The target is the UPF0235 protein OA2633_10629 from Alphaproteobacteria, and the binder is a nanobody.

Target sequence: MKDGLRLFVRVQPRASRAGFDGARAGTDGRIRLAARVRAAPDKGAANTELCALTAKTLGVPKSTVSVIAGATQREKTLLVRSEESIQLLDAVTALLHDPGS

Starting nanobody: QVQLQESGGGLVQPGGSLRLSCAASGRISSLLSYSWFRQAPGKEREFVAVAYASPGRTFYADSVQGRFTVSRDDAKNTVYLQMNSLKPEDTAVYYCAILQLPSSGDLKLYWGQGTQVTVSA

Co-folded model of the target and the binder:
Amino acid sequence: MKDGLRLFVRVQPRASRAGFDGARAGTDGRIRLAARVRAAPDKGAANTELCALTAKTLGVPKSTVSVIAGATQREKTLLVRSEESIQLLDAVTALLHDPGS
Amino acid sequence: QVQLQESGGGLVQPGGSLRLSCAASGRISSLLSYSWFRQAPGKEREFVAVAYASPGRTFYADSVQGRFTVSRDDAKNTVYLQMNSLKPEDTAVYYCAILQLPSSGDLKLYWGQGTQVTVSA
Repeated sequence: MKDGLRLFVRVQPRASRAGFDGARAGTDGRIRLAARVRAAPDKGAANTELCALTAKTLGVPKSTVSVIAGATQREKTLLVRSEESIQLLDAVTALLHDPGS
Repeated sequence: QVQLQESGGGLVQPGGSLRLSCAASGRISSLLSYSWFRQAPGKEREFVAVAYASPGRTFYADSVQGRFTVSRDDAKNTVYLQMNSLKPEDTAVYYCAILQLPSSGDLKLYWGQGTQVTVSA
């Protein structure tokens, strides 16, 4: 990965529990994740929580995860600046298939 | 880029077994996971099983846990699904998929064309 991992996420703010709710892949192969955050959508709180949730789920430092598109939208693009590894791919695989953990 | 070919589907009686295979070809990376999905008529495609990149690590949908076993043979770029104790509810088109991280950083799922499994008395 030259520029890091990009994740496409649709976010539900003001949820009672934070977590990922799985993914859908379109016919183009692009994967779109569904996520819930507890934070309100205001003042970047949802973005901060989403990055923290993503970092925890993938087992990477929070500083490696940022919102690079859709900062004020429910459909967001995250960048994860991390080296390719078996552990990262496993974590991403789990995110797609076993999101309730 | 990556082509997937499923095989091993067919007609089987309840309680029977089938083994599905999926052979991958093309530009295959060493960092990938294999999964199986299925789609019954009128339903959305649903997850069945995954073989993670880590050796021996797997995960199953609740509906197939204990009856299905996924395995991979990396030397042959092939994933298998052993299906035991088959039920009519398992009737579906079964698709294999590969998850890869291309150099662009965008996740890609590559899909096979599917193989029909029919469980019927």

The site combines a helical face of the target, from Ser85 to His97, with its N-terminal residues and the stretch around Gly29 to Ile31. Numbering runs sequentially along each chain, not by an antibody scheme. All structures and binding effects here are computed, and none is measured. Each step edits the parent sequence, the best design so far.

## Step 1: Position 54

What happens if we change serine 54 to alanine in CDR2?

Prediction: The modelled interaction gets much weaker. Ser54 hydrogen-bonds to target Asp90 through both backbone and side chain, while alanine keeps no steady contact. The hydroxyl probably helps anchor the loop to that carboxylate.

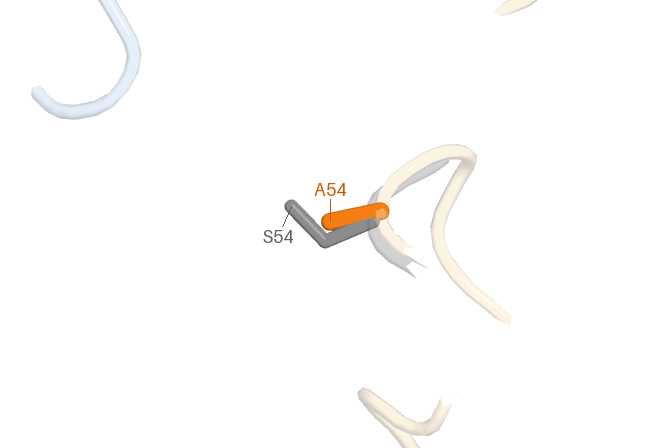
Serine 54 to alanine, old binder overlaid on the new pose, with the old side chain gray, the new orange, and target residues (blue elsewhere) too distant to draw. Throughout, dashed lines are the polar contacts of just the one model drawn; the text goes by what most predictions agree on, which may be fewer bonds.

## Step 2: An aromatic at 54

How does serine 54 to tyrosine compare?

Prediction: It ranks far lower. The ring lies against target Ile86 and Leu89, but the hydrogen bonds to Asp90 disappear. A hydroxyl so far from the backbone apparently cannot replace serine's.

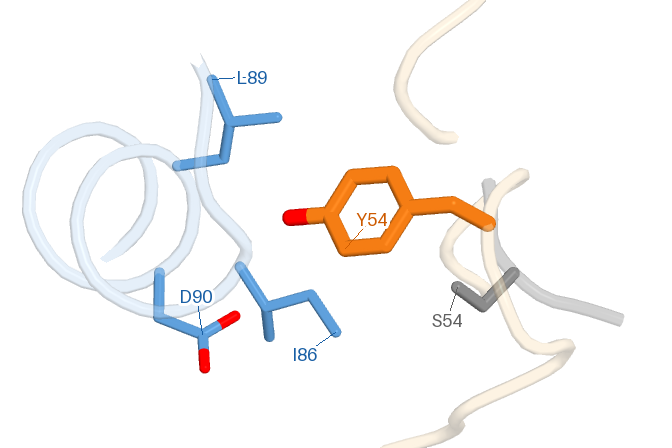
Serine 54 to tyrosine near target Ile86, Leu89 and Asp90, old binder overlaid on the new pose.

## Step 3: Positions 52 and 109

What about tyrosine 52 to asparagine in CDR2, with leucine 109 to threonine in CDR3?

Prediction: The pair is predicted to be very damaging. In the parent sequence, Tyr52 covers target Asp90, Thr93 and Ala94, and Leu109 meets target Ile31. Smaller polar residues may sacrifice that packing, but the variant cannot be placed reliably enough to tell.

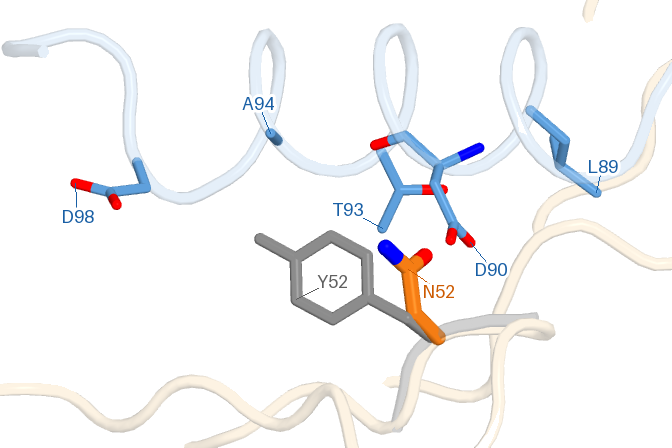
Tyrosine 52 to asparagine, overlaid on the earlier pose near target Asp90, Thr93 and Ala94.

## Step 4: Position 103

What does serine 103 to tyrosine do in CDR3?

Prediction: The modelled interaction gets stronger, and the edit joins the parent sequence. The backbone hydrogen bond to target Lys2 survives, and the tyrosine now also rests against that lysine, as does binder Ser104. The added packing seems to outweigh a lost backbone bond between binder Gly105 and target Arg6.

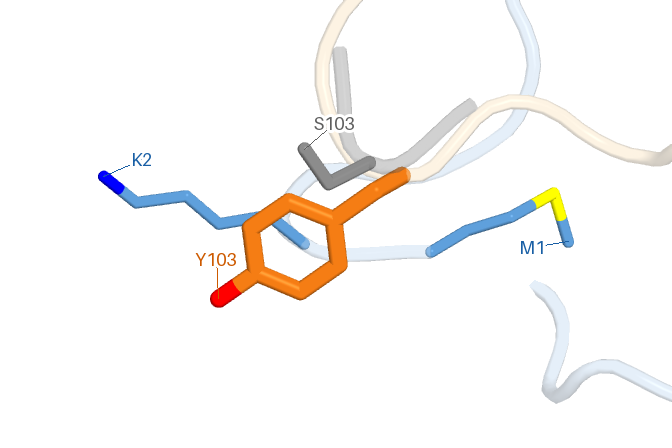
Serine 103 to tyrosine beside target Met1 and Lys2.

## Step 5: Positions 53 and 54

How does CDR2 respond to alanine 53 to valine plus serine 54 to proline?

Prediction: The design ranks far lower. Both original residues offer backbone hydrogen bonds to target Asp90. Proline has neither an amide hydrogen nor a hydroxyl, and valine may crowd the helix, though no trustworthy pose emerges to confirm either explanation.

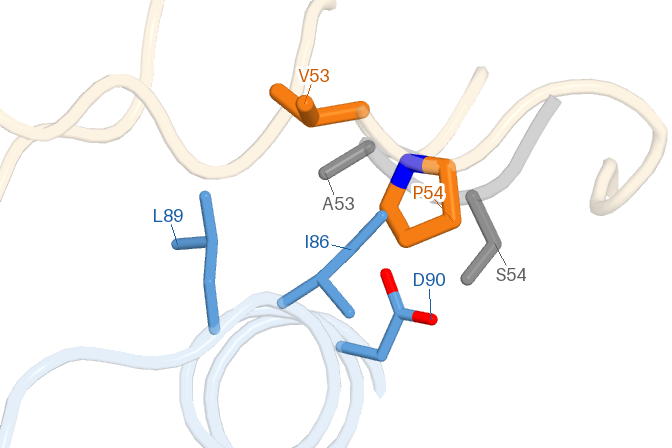
Alanine 53 to valine and serine 54 to proline, overlaid on the earlier pose near target Ile86, Leu89 and Asp90.

## Step 6: Positions 101 and 105

What follows from leucine 101 to proline and glycine 105 to asparagine in CDR3?

Prediction: The modelled interaction gets much weaker. Leu101 reaches target Met1, Glu84, Leu88 and Leu89, whereas proline keeps only Glu84. Asn105 finds no lasting partner, and binder Tyr103 loses its backbone bond to target Lys2. Lost hydrophobic packing and an altered loop shape could both contribute.

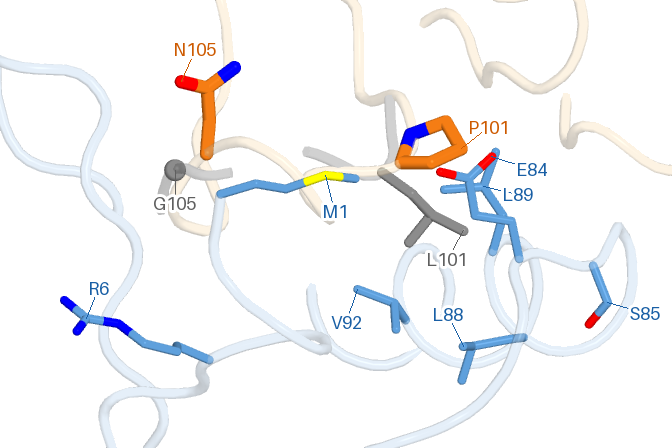
Leucine 101 to proline and glycine 105 to asparagine, with target Met1, Arg6, Glu84 and Leu89.

## Step 7: Position 107

How does leucine 107 to tyrosine fare in CDR3?

Prediction: It ranks lower. Leucine sits among target Leu5, Ile31 and Val92, and tyrosine trades Ile31 for Leu89. Binder Lys108 also comes near the like-charged target Arg30. This hydrophobic patch seems to prefer the smaller, aliphatic side chain.

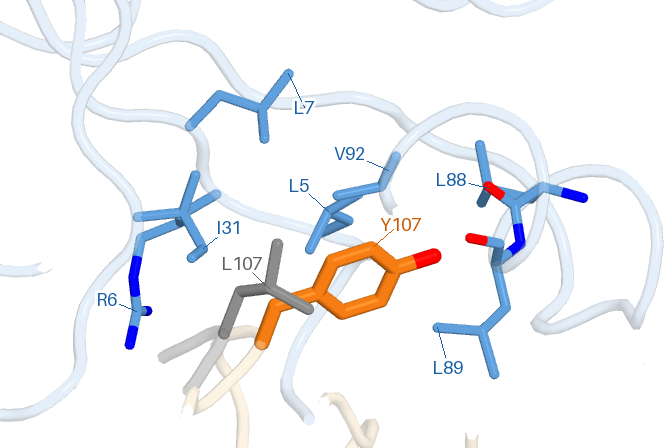
Leucine 107 to tyrosine among target Leu5, Ile31, Leu89 and Val92.

## Step 8: Positions 104 and 105

What if we combine serine 104 to glutamate with glycine 105 to tyrosine?

Prediction: The combination is predicted to be damaging. Where glycine only grazes target Arg6, Tyr105 packs broadly and hydrogen-bonds to target Asp3 and Arg6. However, Glu104 exchanges serine's contact with target Lys2 for a place near the negative Asp3, and binder Ser33 loses its hydrogen bond to target Thr93. Repulsion and rearrangement may cost more than the new contacts supply.

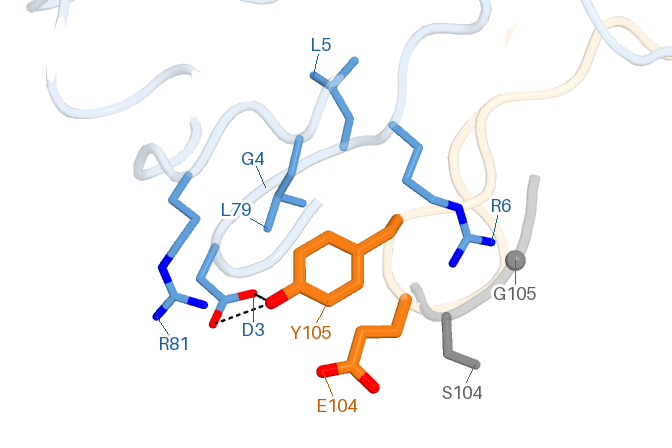
Serine 104 to glutamate and glycine 105 to tyrosine near target Asp3 and Arg6, old binder overlaid on the new pose.

## Step 9: Positions 59 and 102

What comes of phenylalanine 59 to histidine in CDR2 and proline 102 to phenylalanine in CDR3?

Prediction: The ranking is essentially unchanged, and the parent sequence stays. The edited positions give up packing on target Asp98 and Leu5, respectively. New contacts from binder Tyr103 to target Met1 and binder Tyr110 to target Asp28 may compensate.

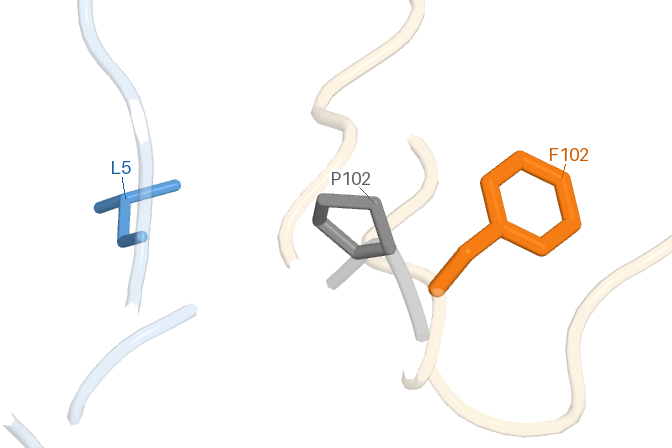
Proline 102 to phenylalanine beside target Leu5.

## Step 10: Positions 32 and 108

What about leucine 32 to asparagine in CDR1, with lysine 108 to leucine in CDR3?

Prediction: The pair is predicted to be advantageous, and both edits are carried forward. Position 32 only brushes target Leu89 before and after. Leu108 settles against target Gly29 and Arg30, where lysine makes only glancing contact nearby, and binder Gly105 regains its backbone bond to target Arg6. Removing a positive charge near an arginine plausibly helps, but neither edit is tested alone.

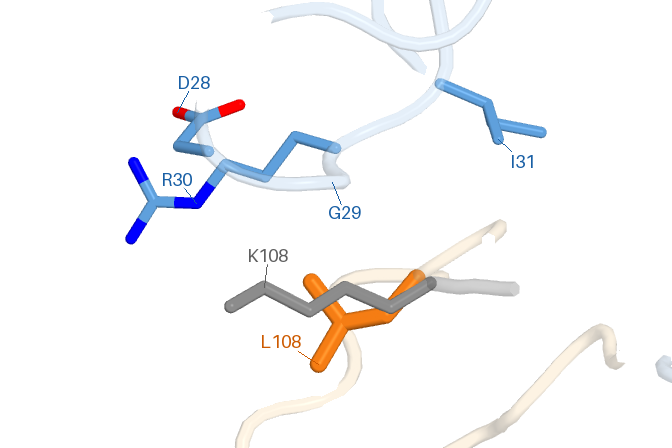
Lysine 108 to leucine beside target Gly29 and Arg30.

## Step 11: Positions 54 and 104

Where do serine 54 to glutamine and serine 104 to isoleucine take us?

Prediction: The modelled interaction gets much weaker. Gln54 keeps only the backbone bond to target Asp90, and binder Arg57 loses its salt bridge to that aspartate. Ile104 has no stable contact, where serine lightly touches target Gly4 and Arg6. Either edit could be responsible.

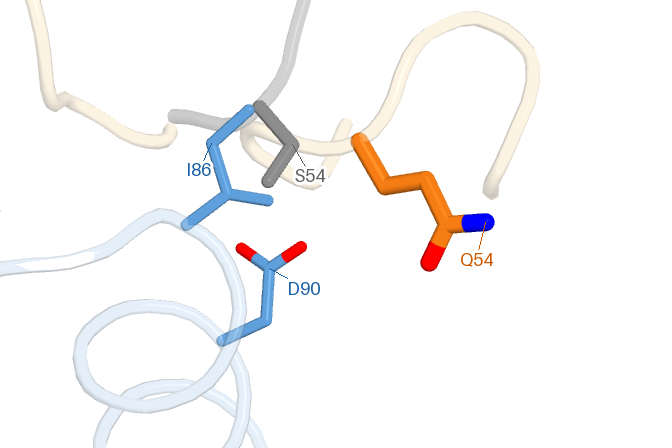
Serine 54 to glutamine near target Ile86 and Asp90.

## Step 12: Position 108

Does leucine 108 to methionine change the picture?

Prediction: It is predicted to be tolerated, ranking about level, and is not kept. Methionine covers the same target Gly29 and Arg30, suggesting that either uncharged, nonpolar side chain can serve.

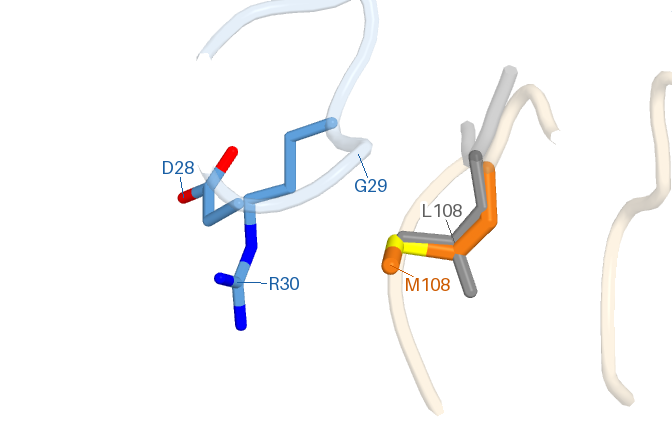
Leucine 108 to methionine beside target Asp28, Gly29 and Arg30.

## Step 13: Position 104

What does serine 104 to isoleucine do alone?

Prediction: It ranks far lower, so this edit could by itself account for step 11. Isoleucine merely skims target Asp3 and Glu84, which explains little. Binder Leu101 and Tyr103 both lose target Met1, hinting that the branched side chain disturbs the loop.

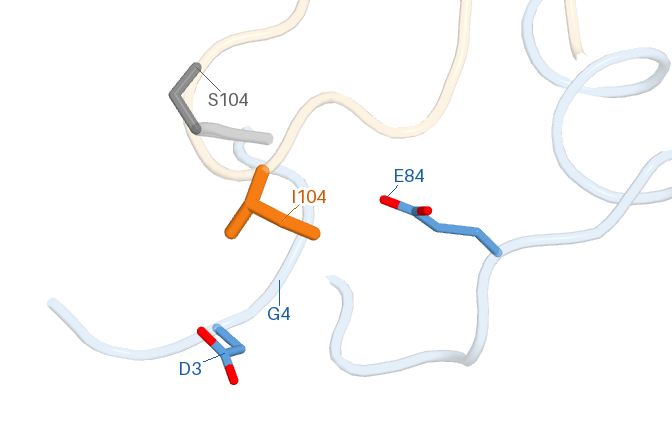
Serine 104 to isoleucine near target Asp3, Gly4 and Glu84.

## Step 14: Position 31

How does CDR1 take leucine 31 to glutamate?

Prediction: The modelled interaction stays about the same, and the parent sequence keeps leucine. Glutamate retains target Ile86, drops Leu89 and hydrogen-bonds to Ser85, apparently an even exchange of packing for a polar contact.

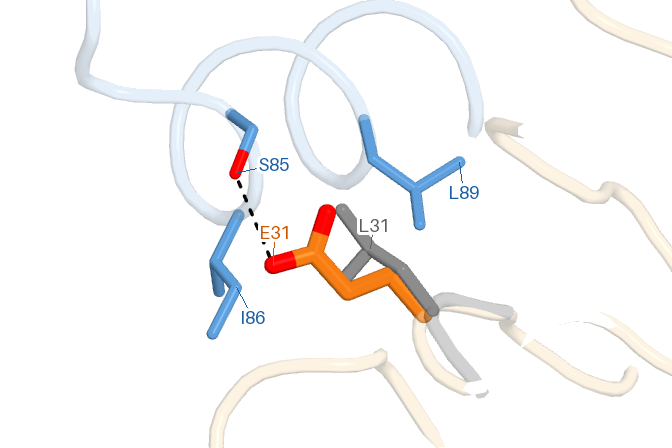
Leucine 31 to glutamate beside target Ser85, Ile86 and Leu89.

## Step 15: Position 35

And serine 35 to alanine, also in CDR1?

Prediction: It ranks about level and is not adopted. Serine scarcely reaches target Thr93, and alanine makes no persistent contact, so this hydroxyl appears dispensable.

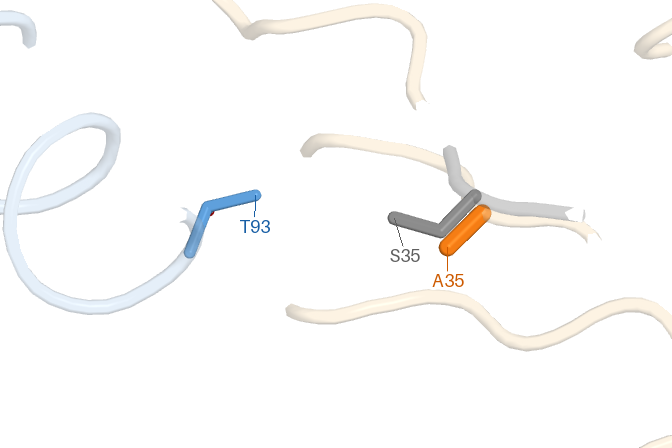
Serine 35 to alanine near target Thr93.

## Step 16: Positions 54 and 99

What results from serine 54 to asparagine, with leucine 99 to phenylalanine in CDR3?

Prediction: Together they are predicted to be very damaging. Asn54 holds target Asp90 through the backbone alone. Phe99 keeps target Thr93 and Leu96 and gains Ile31, but loses Leu89 and Val92. Both edits remove contacts with the helix, and their effects cannot be separated.

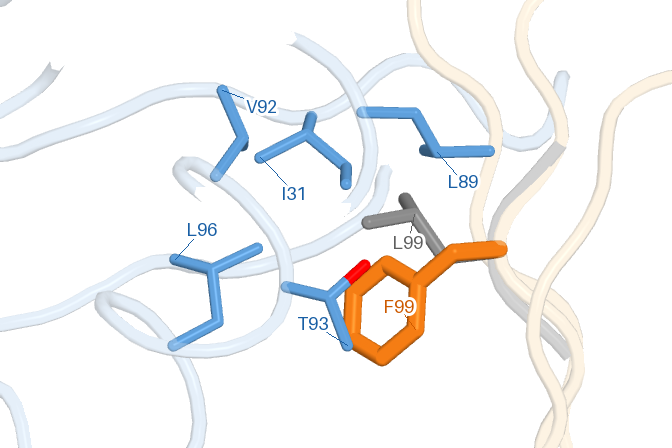
Leucine 99 to phenylalanine among target Ile31, Leu89, Val92, Thr93 and Leu96.

## Step 17: Positions 99 and 108

What if we pair leucine 99 to isoleucine with leucine 108 to lysine?

Prediction: The modelled interaction gets much weaker. Of leucine's partners on the target helix, Ile99 keeps only Leu96, perhaps because it branches closer to the backbone. Lys108 stops packing against target Arg30 and restores a positive charge. Both may contribute.

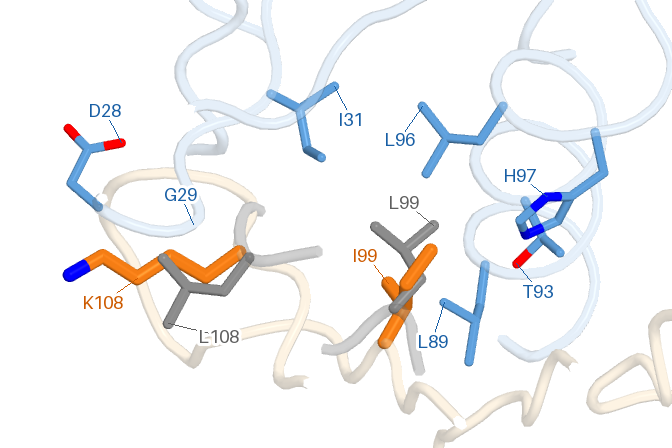
Leucine 99 to isoleucine and leucine 108 to lysine, with target Gly29, Leu89, Thr93 and Leu96.

## What the target wants

The best design comes from step 10 and ranks higher than the start, with a confidently predicted interface. It carries serine 103 to tyrosine, leucine 32 to asparagine and lysine 108 to leucine.

Final nanobody: QVQLQESGGGLVQPGGSLRLSCAASGRISSLNSYSWFRQAPGKEREFVAVAYASPGRTFYADSVQGRFTVSRDDAKNTVYLQMNSLKPEDTAVYYCAILQLPYSGDLLLYWGQGTQVTVSA

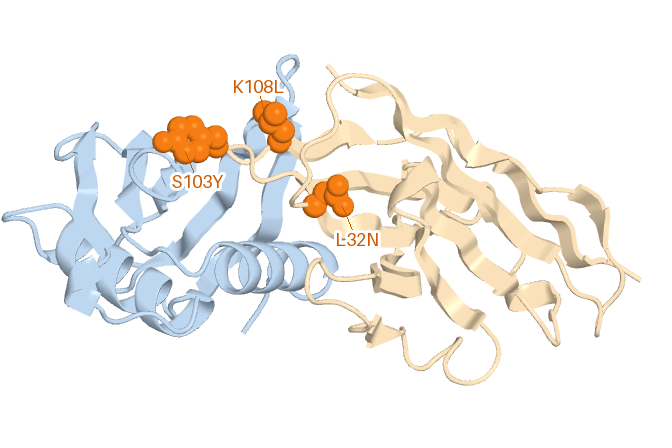
The final complex, target pale blue and binder pale orange, with side chains that differ from the start as orange spheres.

Along the helix, the predictions favor a small hydrogen-bonding serine at binder position 54, which joins Arg57 and the Ala53 backbone around target Asp90. Every variant replacing it ranks far lower. Binder Tyr52 and Leu99 cover the neighboring helical surface, though they are edited only alongside other positions.

In CDR3, the predictions favor tyrosine at 103 against the target's N-terminus and leucine at 107 in the hydrophobic patch. Less directly, they support leucine at 101 and an uncharged leucine or methionine at 108. They argue against isoleucine at 104 and, more tentatively, against like charges near target Asp3 or Arg30 and prolines at binder positions 54 or 101. Binder positions 31, 35, 59 and 102 appear more forgiving.